FliW is a bacterial flagellar assembly factor. The site considered here consists mostly of loops, bordered by helical residues, and combines nonpolar side chains with scattered charges.

Target sequence: MMTSNAIETTRFGSVEFDVQDVVSFRGGLLGFPDAERFIVLQHKEGSPFCWLQSVQLGDLAFLVIDPAHYVPTYAPEMPSEVASELELSEDSARLVYTIVTIPKGDPEGMTLNLAGPLLVNLDNRMAKQVVVEDHRYPIRYKVFEESKQGQPAA

Starting design, a minibinder of 69 residues: GVSFEEYLAQGRRAIDIPRFHEIFLIFYLEGAASGDYSPEQRRRLRDVARRIADRDPKLAEMYADDFDQ

The two are predicted to dock like this:
Amino acid sequence: MMTSNAIETTRFGSVEFDVQDVVSFRGGLLGFPDAERFIVLQHKEGSPFCWLQSVQLGDLAFLVIDPAHYVPTYAPEMPSEVASELELSEDSARLVYTIVTIPKGDPEGMTLNLAGPLLVNLDNRMAKQVVVEDHRYPIRYKVFEESKQGQPAA
Amino acid sequence: GVSFEEYLAQGRRAIDIPRFHEIFLIFYLEGAASGDYSPEQRRRLRDVARRIADRDPKLAEMYADDFDQ
């Protein structure tokens, strides 16, 4: 019973977790439809960066951040269907993450996936990766290009 | 894909870019800790990371233990 709350991970060794902290992604993540259950691990105390670590696949983790830290104007329209699917109400606590991608050895090449945010209902820990079709919010938003916010994604 | 010298140059520019200090610090410290670089290269990367942290006291406190490596 208690061993079901631990996973061996490539980045963090053995990680114990509380089932109540698991975030469940309906339909998984884009490209990873079978990876539905994750925990959030802080990179450092007080850092806005977190690891979204699969509790099913120990070698699968995504670096994520609330995009407001680098794109304070980020305000995509969320489909009402997603709100229903996640059981979001007006009073629901919620969180938005974006996946961070950094080319090896090239931190200036850091991008945020603004077209595929992760929306989390904090009250029930249900989540979904949402597809945003908005020219301002590309899949590979380069954090370093200050004057080019919202440029079209390929 | 960048060379070690270009990677190092990125870090040196980052010293004067406060809004990006943490992102550069994380990746320079992780690069310094990795097995991908020689000991001399790791020392040079860590020196840049220390200079970034010196410009940002909150980050210096947050990452203090990483500089003991």

Helix 2 of the binder lies across target Phe49, Ile102, Pro107 and Met110. Helix 1 meets the target loop bearing Asp106 and Glu108, and helix 4 reaches target Lys44. All structures and outcomes described here are computed, and none comes from an experiment. Each variant introduces swaps into the best binder so far, called the parent, and is compared with it.

## Variant 1

The swaps p.Arg13Pro/p.Tyr63Arg give a large predicted loss, with no reliable pose. Binder Arg13 forms a salt bridge with target Glu108, and binder Tyr63 rests against target Lys44. Proline removes the bridging charge and may disrupt helix 1, while the new arginine may repel the lysine.

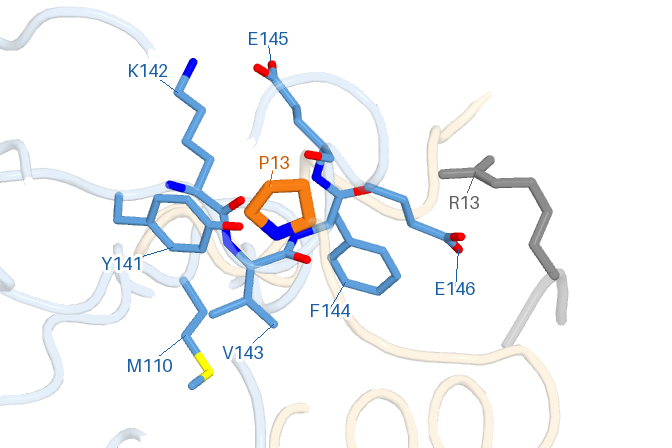
The swap p.Arg13Pro is overlaid on the parent's pose, with the old side chain gray, the new one orange and target residues, including Met110 and Phe144, blue. In every panel, a dashed line is a polar contact in that particular model; the text follows the consensus of the predictions, so the two can differ.

## Variant 2

With p.Gln10Asn/p.Phe20Trp/p.Tyr37Asn, computed binding goes down. Binder Gln10 hydrogen-bonds to target Asp106 and the Glu108 backbone, binder Phe20 sits against target Tyr70, Val143 and Phe144, and binder Tyr37 only grazes target Gly105. The new pose is uncertain, but asparagine may be too short at position 10, or tryptophan too bulky at 20.

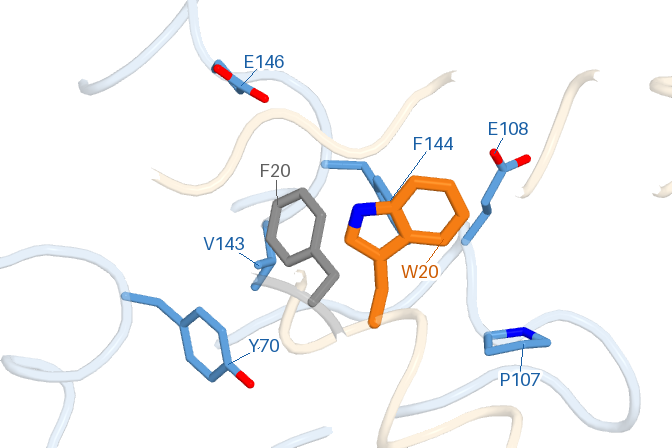
The swap p.Phe20Trp is overlaid on the parent's pose near target Tyr70, Val143 and Phe144.

## Variant 3

The combination p.Glu22Ser/p.Ile26His/p.Asp66Ser is computed to be strongly unfavorable and yields no dependable pose. Binder Glu22 hydrogen-bonds to target Ser47, binder Ile26 contacts target His43 and Phe49, and binder Asp66 pairs with target Lys44. Serine probably falls short of both polar partners, and histidine may suit the nonpolar contact poorly.

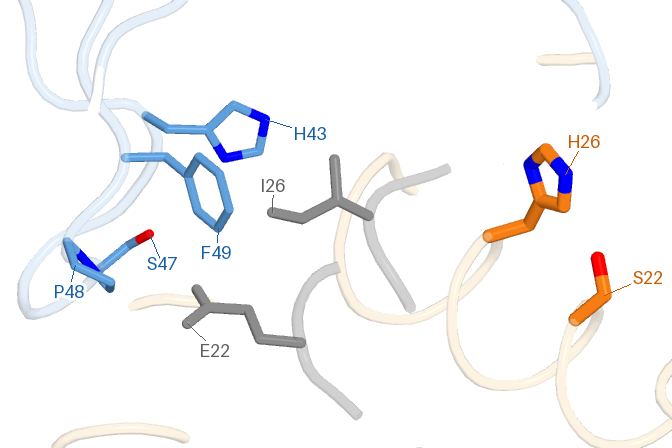
The swaps p.Glu22Ser/p.Ile26His are overlaid on the parent's pose beside target His43, Ser47 and Phe49.

## Variant 4

For p.Arg13Leu/p.Ile23Val/p.Phe24Tyr, the predicted effect is strongly negative. Binder Ile23 fits among target Phe49, Ile102 and Met110, while binder Phe24 meets target Pro107, Glu108 and Phe144. Without a trustworthy pose, possible causes include the lost arginine charge, a gap left by valine and burial of the tyrosine hydroxyl.

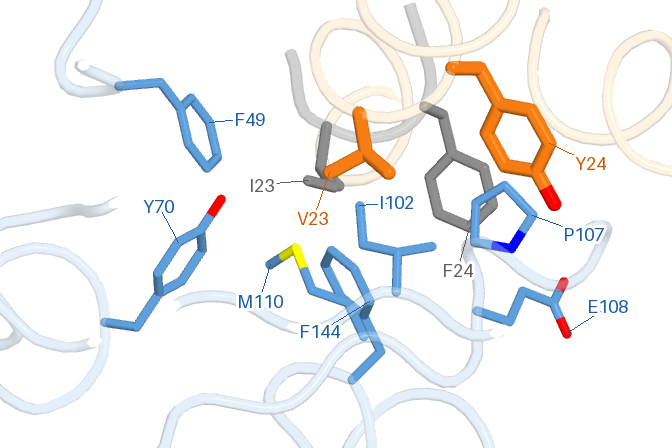
The swaps p.Ile23Val/p.Phe24Tyr appear with target Phe49, Ile102, Pro107, Met110 and Phe144.

## Variant 5

A predicted loss follows p.Val2Phe/p.Tyr7Trp. In the parent, binder Val2 touches target Asp106, and binder Tyr7 lies over target Gly105 and Pro107. Larger rings may crowd this loop, although the variant cannot be placed with confidence.

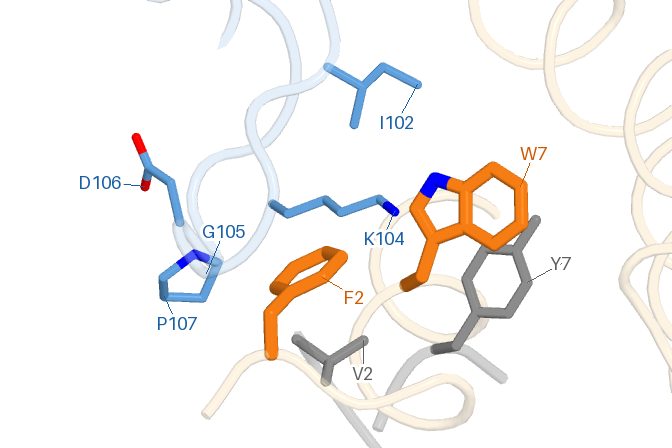
The swaps p.Val2Phe/p.Tyr7Trp are shown with target Gly105, Asp106 and Pro107.

## Variant 6

Computed binding goes down sharply with p.Arg13Leu/p.Tyr63Trp, and no clear pose emerges. Leucine suits a helix better than proline does, but it too cannot form the salt bridge with target Glu108. Tryptophan may also fit poorly against target Lys44.

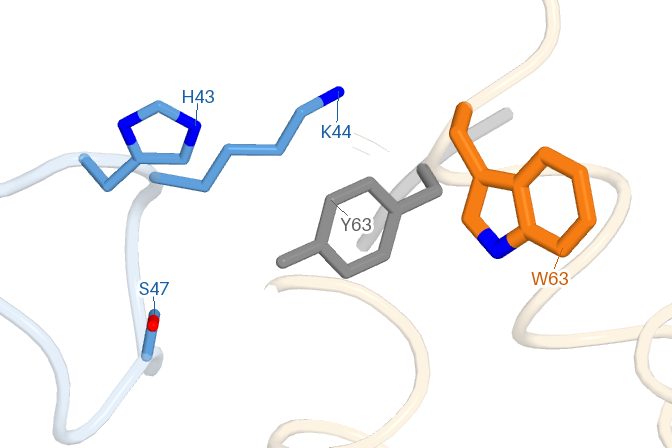
The swap p.Tyr63Trp appears with target His43, Lys44 and Ser47.

## Variant 7

The swaps p.Phe27Val/p.Asp66Gly give a predicted gain, and both pass into the new parent. Binder Val27 keeps the contacts that phenylalanine makes with target Ile102 and Pro107, whereas binder Gly66 gives up the salt bridge with target Lys44. A compact side chain may seat helix 2 well enough to outweigh that loss, though neither swap is tested alone.

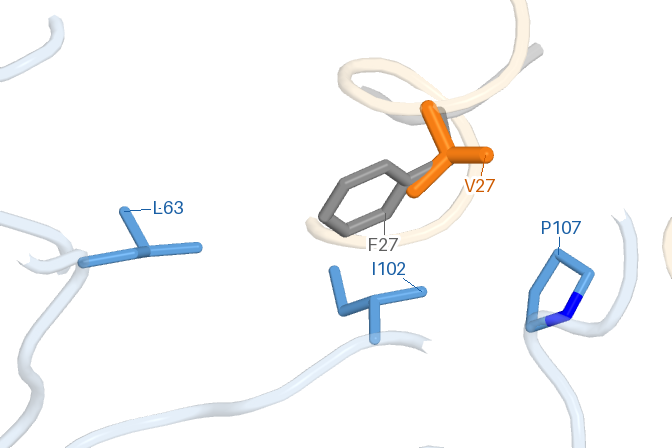
The swap p.Phe27Val is shown with target Leu63, Ile102 and Pro107.

## Variant 8

The predicted effect of p.Arg19Lys/p.Ile26Met is strongly negative, leaving the pose unresolved. Binder Arg19 only brushes target Tyr70, Val143 and Ser147, while binder Ile26 sits against target His43 and Phe49. Flexible methionine may fill that space less well than branched isoleucine, but the lysine could also contribute.

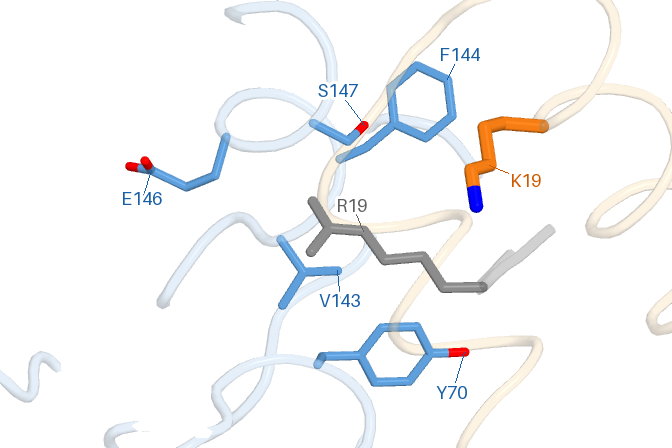
The swap p.Arg19Lys is overlaid on the parent's pose near target Tyr70, Val143 and Ser147.

## Variant 9

With p.Ala9Glu/p.Gly66Asp, computed binding goes up, and both swaps are kept. Binder position 9 makes no consistent target contact as either residue. Binder Asp66 restores the salt bridge with target Lys44, the likelier source of the gain, which also suggests that valine accounts for the improvement in variant 7.

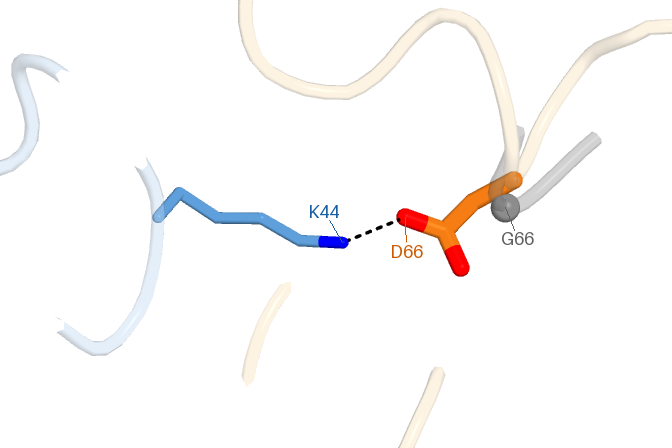
The swap p.Gly66Asp is shown beside target Lys44.

## Variant 10

The pair p.Tyr7Arg/p.Arg19Glu is computed to be highly unfavorable, with no credible pose. Arginine removes the ring covering target Gly105 and Pro107, plausibly a costly change, since aromatic rings stack well on proline. Glutamate reverses the charge of a residue in light contact with target His69, Tyr70 and Phe144.

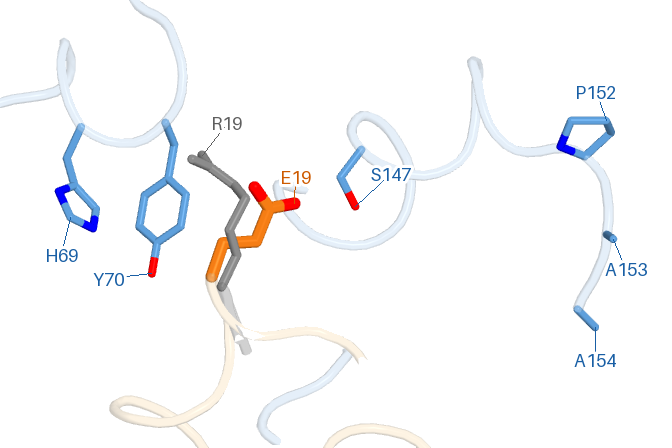
The swap p.Arg19Glu appears with target His69, Tyr70 and Ser147.

## Variant 11

A large predicted loss accompanies p.Ile23Leu/p.Met62Trp. In this parent, binder Ile23 contacts target Phe49, Pro107 and Met110, and binder Met62 lies along target Lys44, Gly46 and Ser47. Leucine's different branching or tryptophan's bulk may spoil the fit, but the modelled pose is too uncertain to tell.

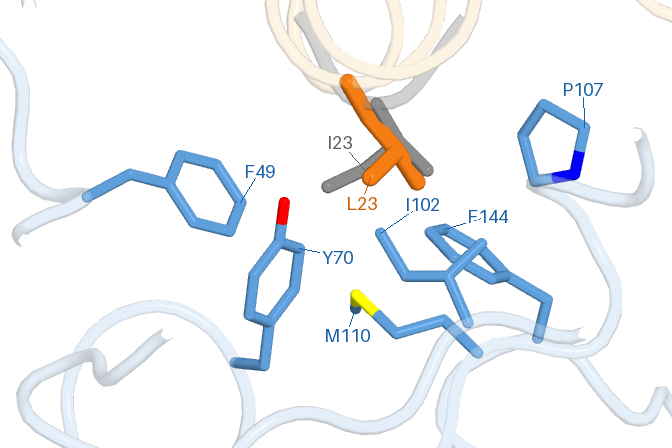
The swap p.Ile23Leu is shown among target Phe49, Ile102, Pro107 and Met110.

## Variant 12

Computed binding goes down with p.Arg19Lys/p.Phe20Tyr. Binder Lys19 gains a hydrogen bond from its backbone to target Tyr70. Where binder Phe20 touches target Phe144 and Ser147, the tyrosine meets target Tyr70, Val143 and Phe144 and hydrogen-bonds to the Val143 backbone. These apparently useful contacts do not explain the loss.

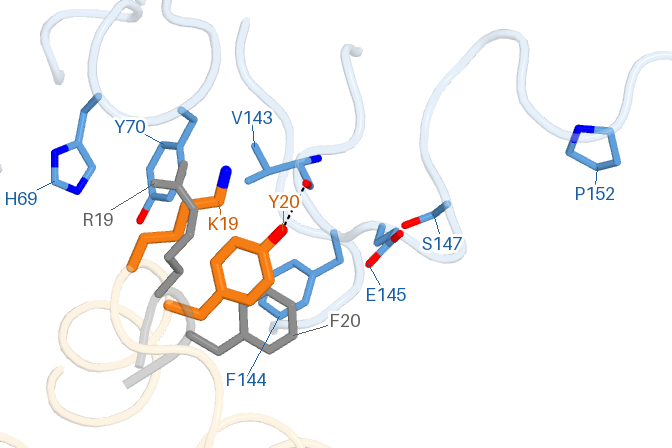
The swaps p.Arg19Lys/p.Phe20Tyr appear with target Tyr70, Val143, Phe144 and Ser147.

## Variant 13

The combination p.Ile17Leu/p.Glu22Asp/p.Glu30Asp is computed to be favorable and becomes the parent. Binder Asp22 retains the hydrogen bond to target Ser47 and the contact with target Phe49, while binder Asp30 retains the parent's salt bridge with target Arg11. Binder Leu17 now just reaches target Phe144, and binder Arg19 gains hydrogen bonds to target Ser147 and the Tyr70 backbone. Shorter acids may hold the same partners at less cost in flexibility, although no single swap can be credited.

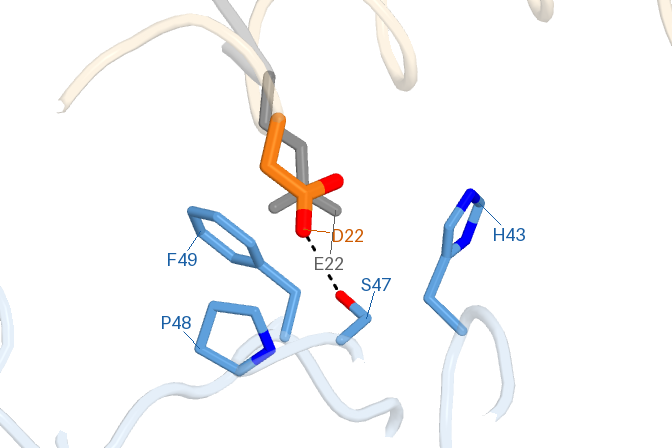
The swap p.Glu22Asp is shown with target His43, Ser47, Pro48 and Phe49.

## Variant 14

For p.Phe20Lys/p.Phe24Met/p.Tyr28Leu, the predicted loss is large and the pose indeterminate. Binder Phe20 and Phe24 both contact target Phe144, while binder Tyr28 merely skims target Pro107. Removing both phenylalanines and bringing a charge to this largely nonpolar patch probably undermines the packing.

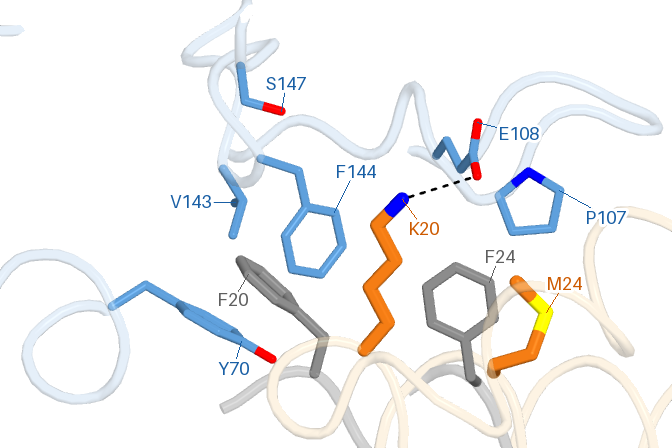
The swaps p.Phe20Lys/p.Phe24Met appear with target Tyr70, Pro107, Val143 and Phe144.

## Variant 15

With p.Val2Tyr/p.Phe24Leu/p.Val27Met, computed binding goes down steeply, and no reliable pose remains. The swaps add bulk beside target Asp106, remove a ring from target Pro107 and Phe144, and lengthen the side chain facing target Ile102. All remain largely nonpolar, suggesting that shape matters as well as hydrophobicity.

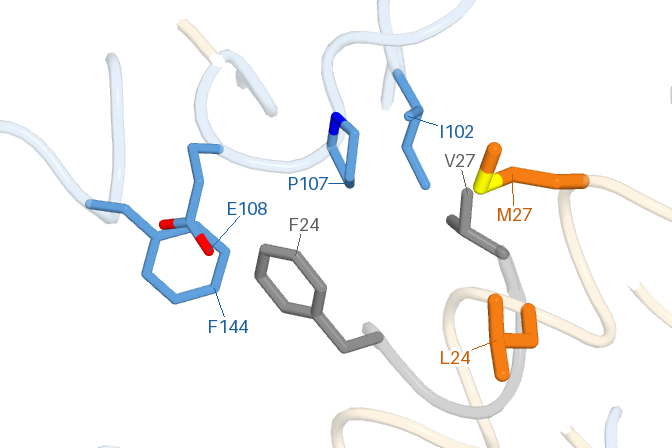
The swaps p.Phe24Leu/p.Val27Met are shown with target Ile102, Pro107 and Phe144.

## Variant 16

The swaps p.Gln10His/p.Phe24Met have a strongly negative predicted effect. Binder His10 keeps the hydrogen bond to the backbone of target Glu108 but loses that to target Asp106, and binder Arg19 loses its bond to target Ser147. Binder Met24 still touches target Pro107 and Phe144, perhaps less snugly than a ring. Closer contact of binder Tyr28 with target Pro107, and separation of the like charges on binder Glu6 and target Glu108, evidently do not compensate.

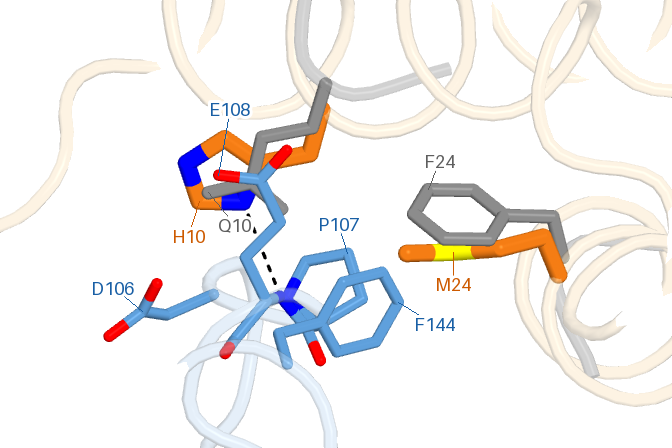
The swaps p.Gln10His/p.Phe24Met appear with target Asp106, Pro107, Glu108 and Phe144.

## Variant 17

The pair p.Val2Leu/p.Arg13Tyr is computed to be very unfavorable and cannot be positioned reliably. Leucine enlarges the side chain beside target Asp106, and tyrosine cannot form the salt bridge with target Glu108. Every replacement of binder Arg13 so far accompanies a large loss, which implicates its charge without isolating it.

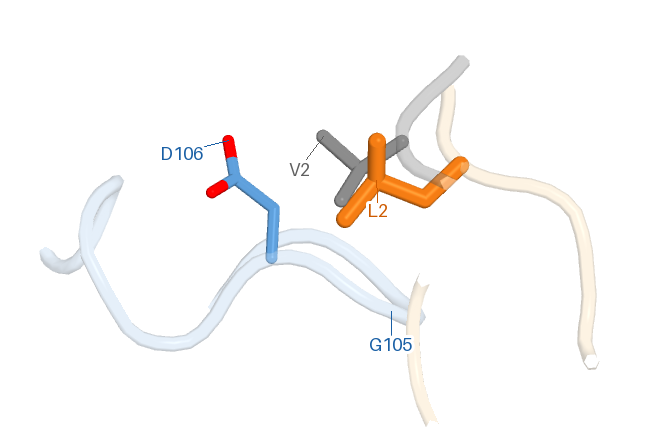
The swap p.Val2Leu is shown beside target Gly105 and Asp106.

## Variant 18

A large predicted loss follows p.Tyr7Ile/p.Gln10Ser. The pose shifts: binder Ile7 meets target Lys104 instead of Gly105 and Pro107, and binder Ser10 touches target Gly105 without glutamine's hydrogen bonds. Binder Val2 loses target Asp106, and binder Arg13 loses target Glu108. Although binder Phe20, Ile23 and Ile26 gain contacts, the smaller side chains appear to leave helix 1 poorly anchored.

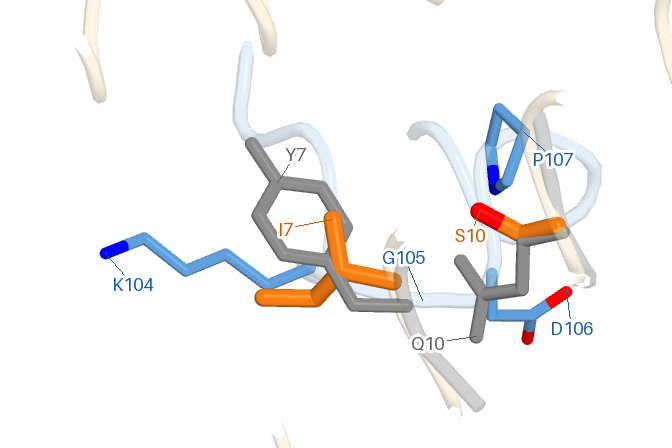
The swaps p.Tyr7Ile/p.Gln10Ser appear with target Lys104 through Pro107, with the parent overlaid on the new pose.

## The resulting design

The best design is variant 13, which differs from the start by p.Ala9Glu/p.Ile17Leu/p.Glu22Asp/p.Phe27Val/p.Glu30Asp. Its predicted gain over the start is large, and its interface is modelled with confidence.

Final sequence: GVSFEEYLEQGRRAIDLPRFHDIFLIVYLDGAASGDYSPEQRRRLRDVARRIADRDPKLAEMYADDFDQ

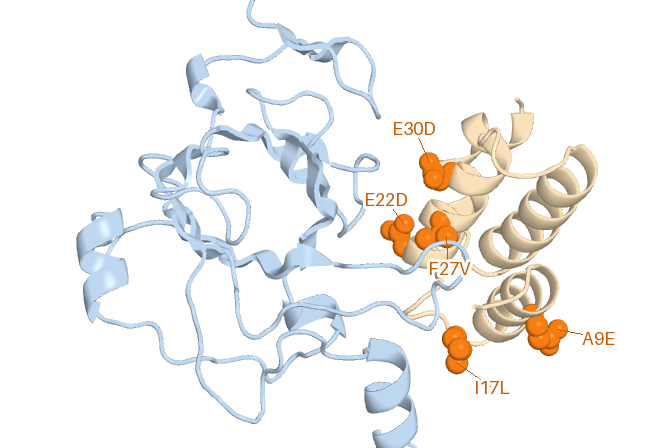
The final complex is shown with the target pale blue, the binder pale orange and the side chains that differ from the start as orange spheres.

The predictions favor a closely fitted nonpolar center, although the swaps come in groups and each positional preference is an inference. Binder positions 20 and 24 suit phenylalanine against target Phe144, positions 23 and 26 suit isoleucine against target Phe49, and position 27 suits a compact valine against target Ile102 and Pro107. Binder Tyr7 supplies another ring over that proline.

Around this center, the predictions favor polar side chains of matching reach and charge: binder Gln10 and Arg13 for target Asp106 and Glu108, binder Arg19 for target Tyr70 and Ser147, and binder Asp22, Asp30 and Asp66 for target Ser47, Arg11 and Lys44, respectively. They argue against removing the helix 1 anchors, adding bulk at binder positions 2, 62 or 63, and replacing the phenylalanines at 20 and 24 or the isoleucines at 23 and 26, even with close chemical relatives.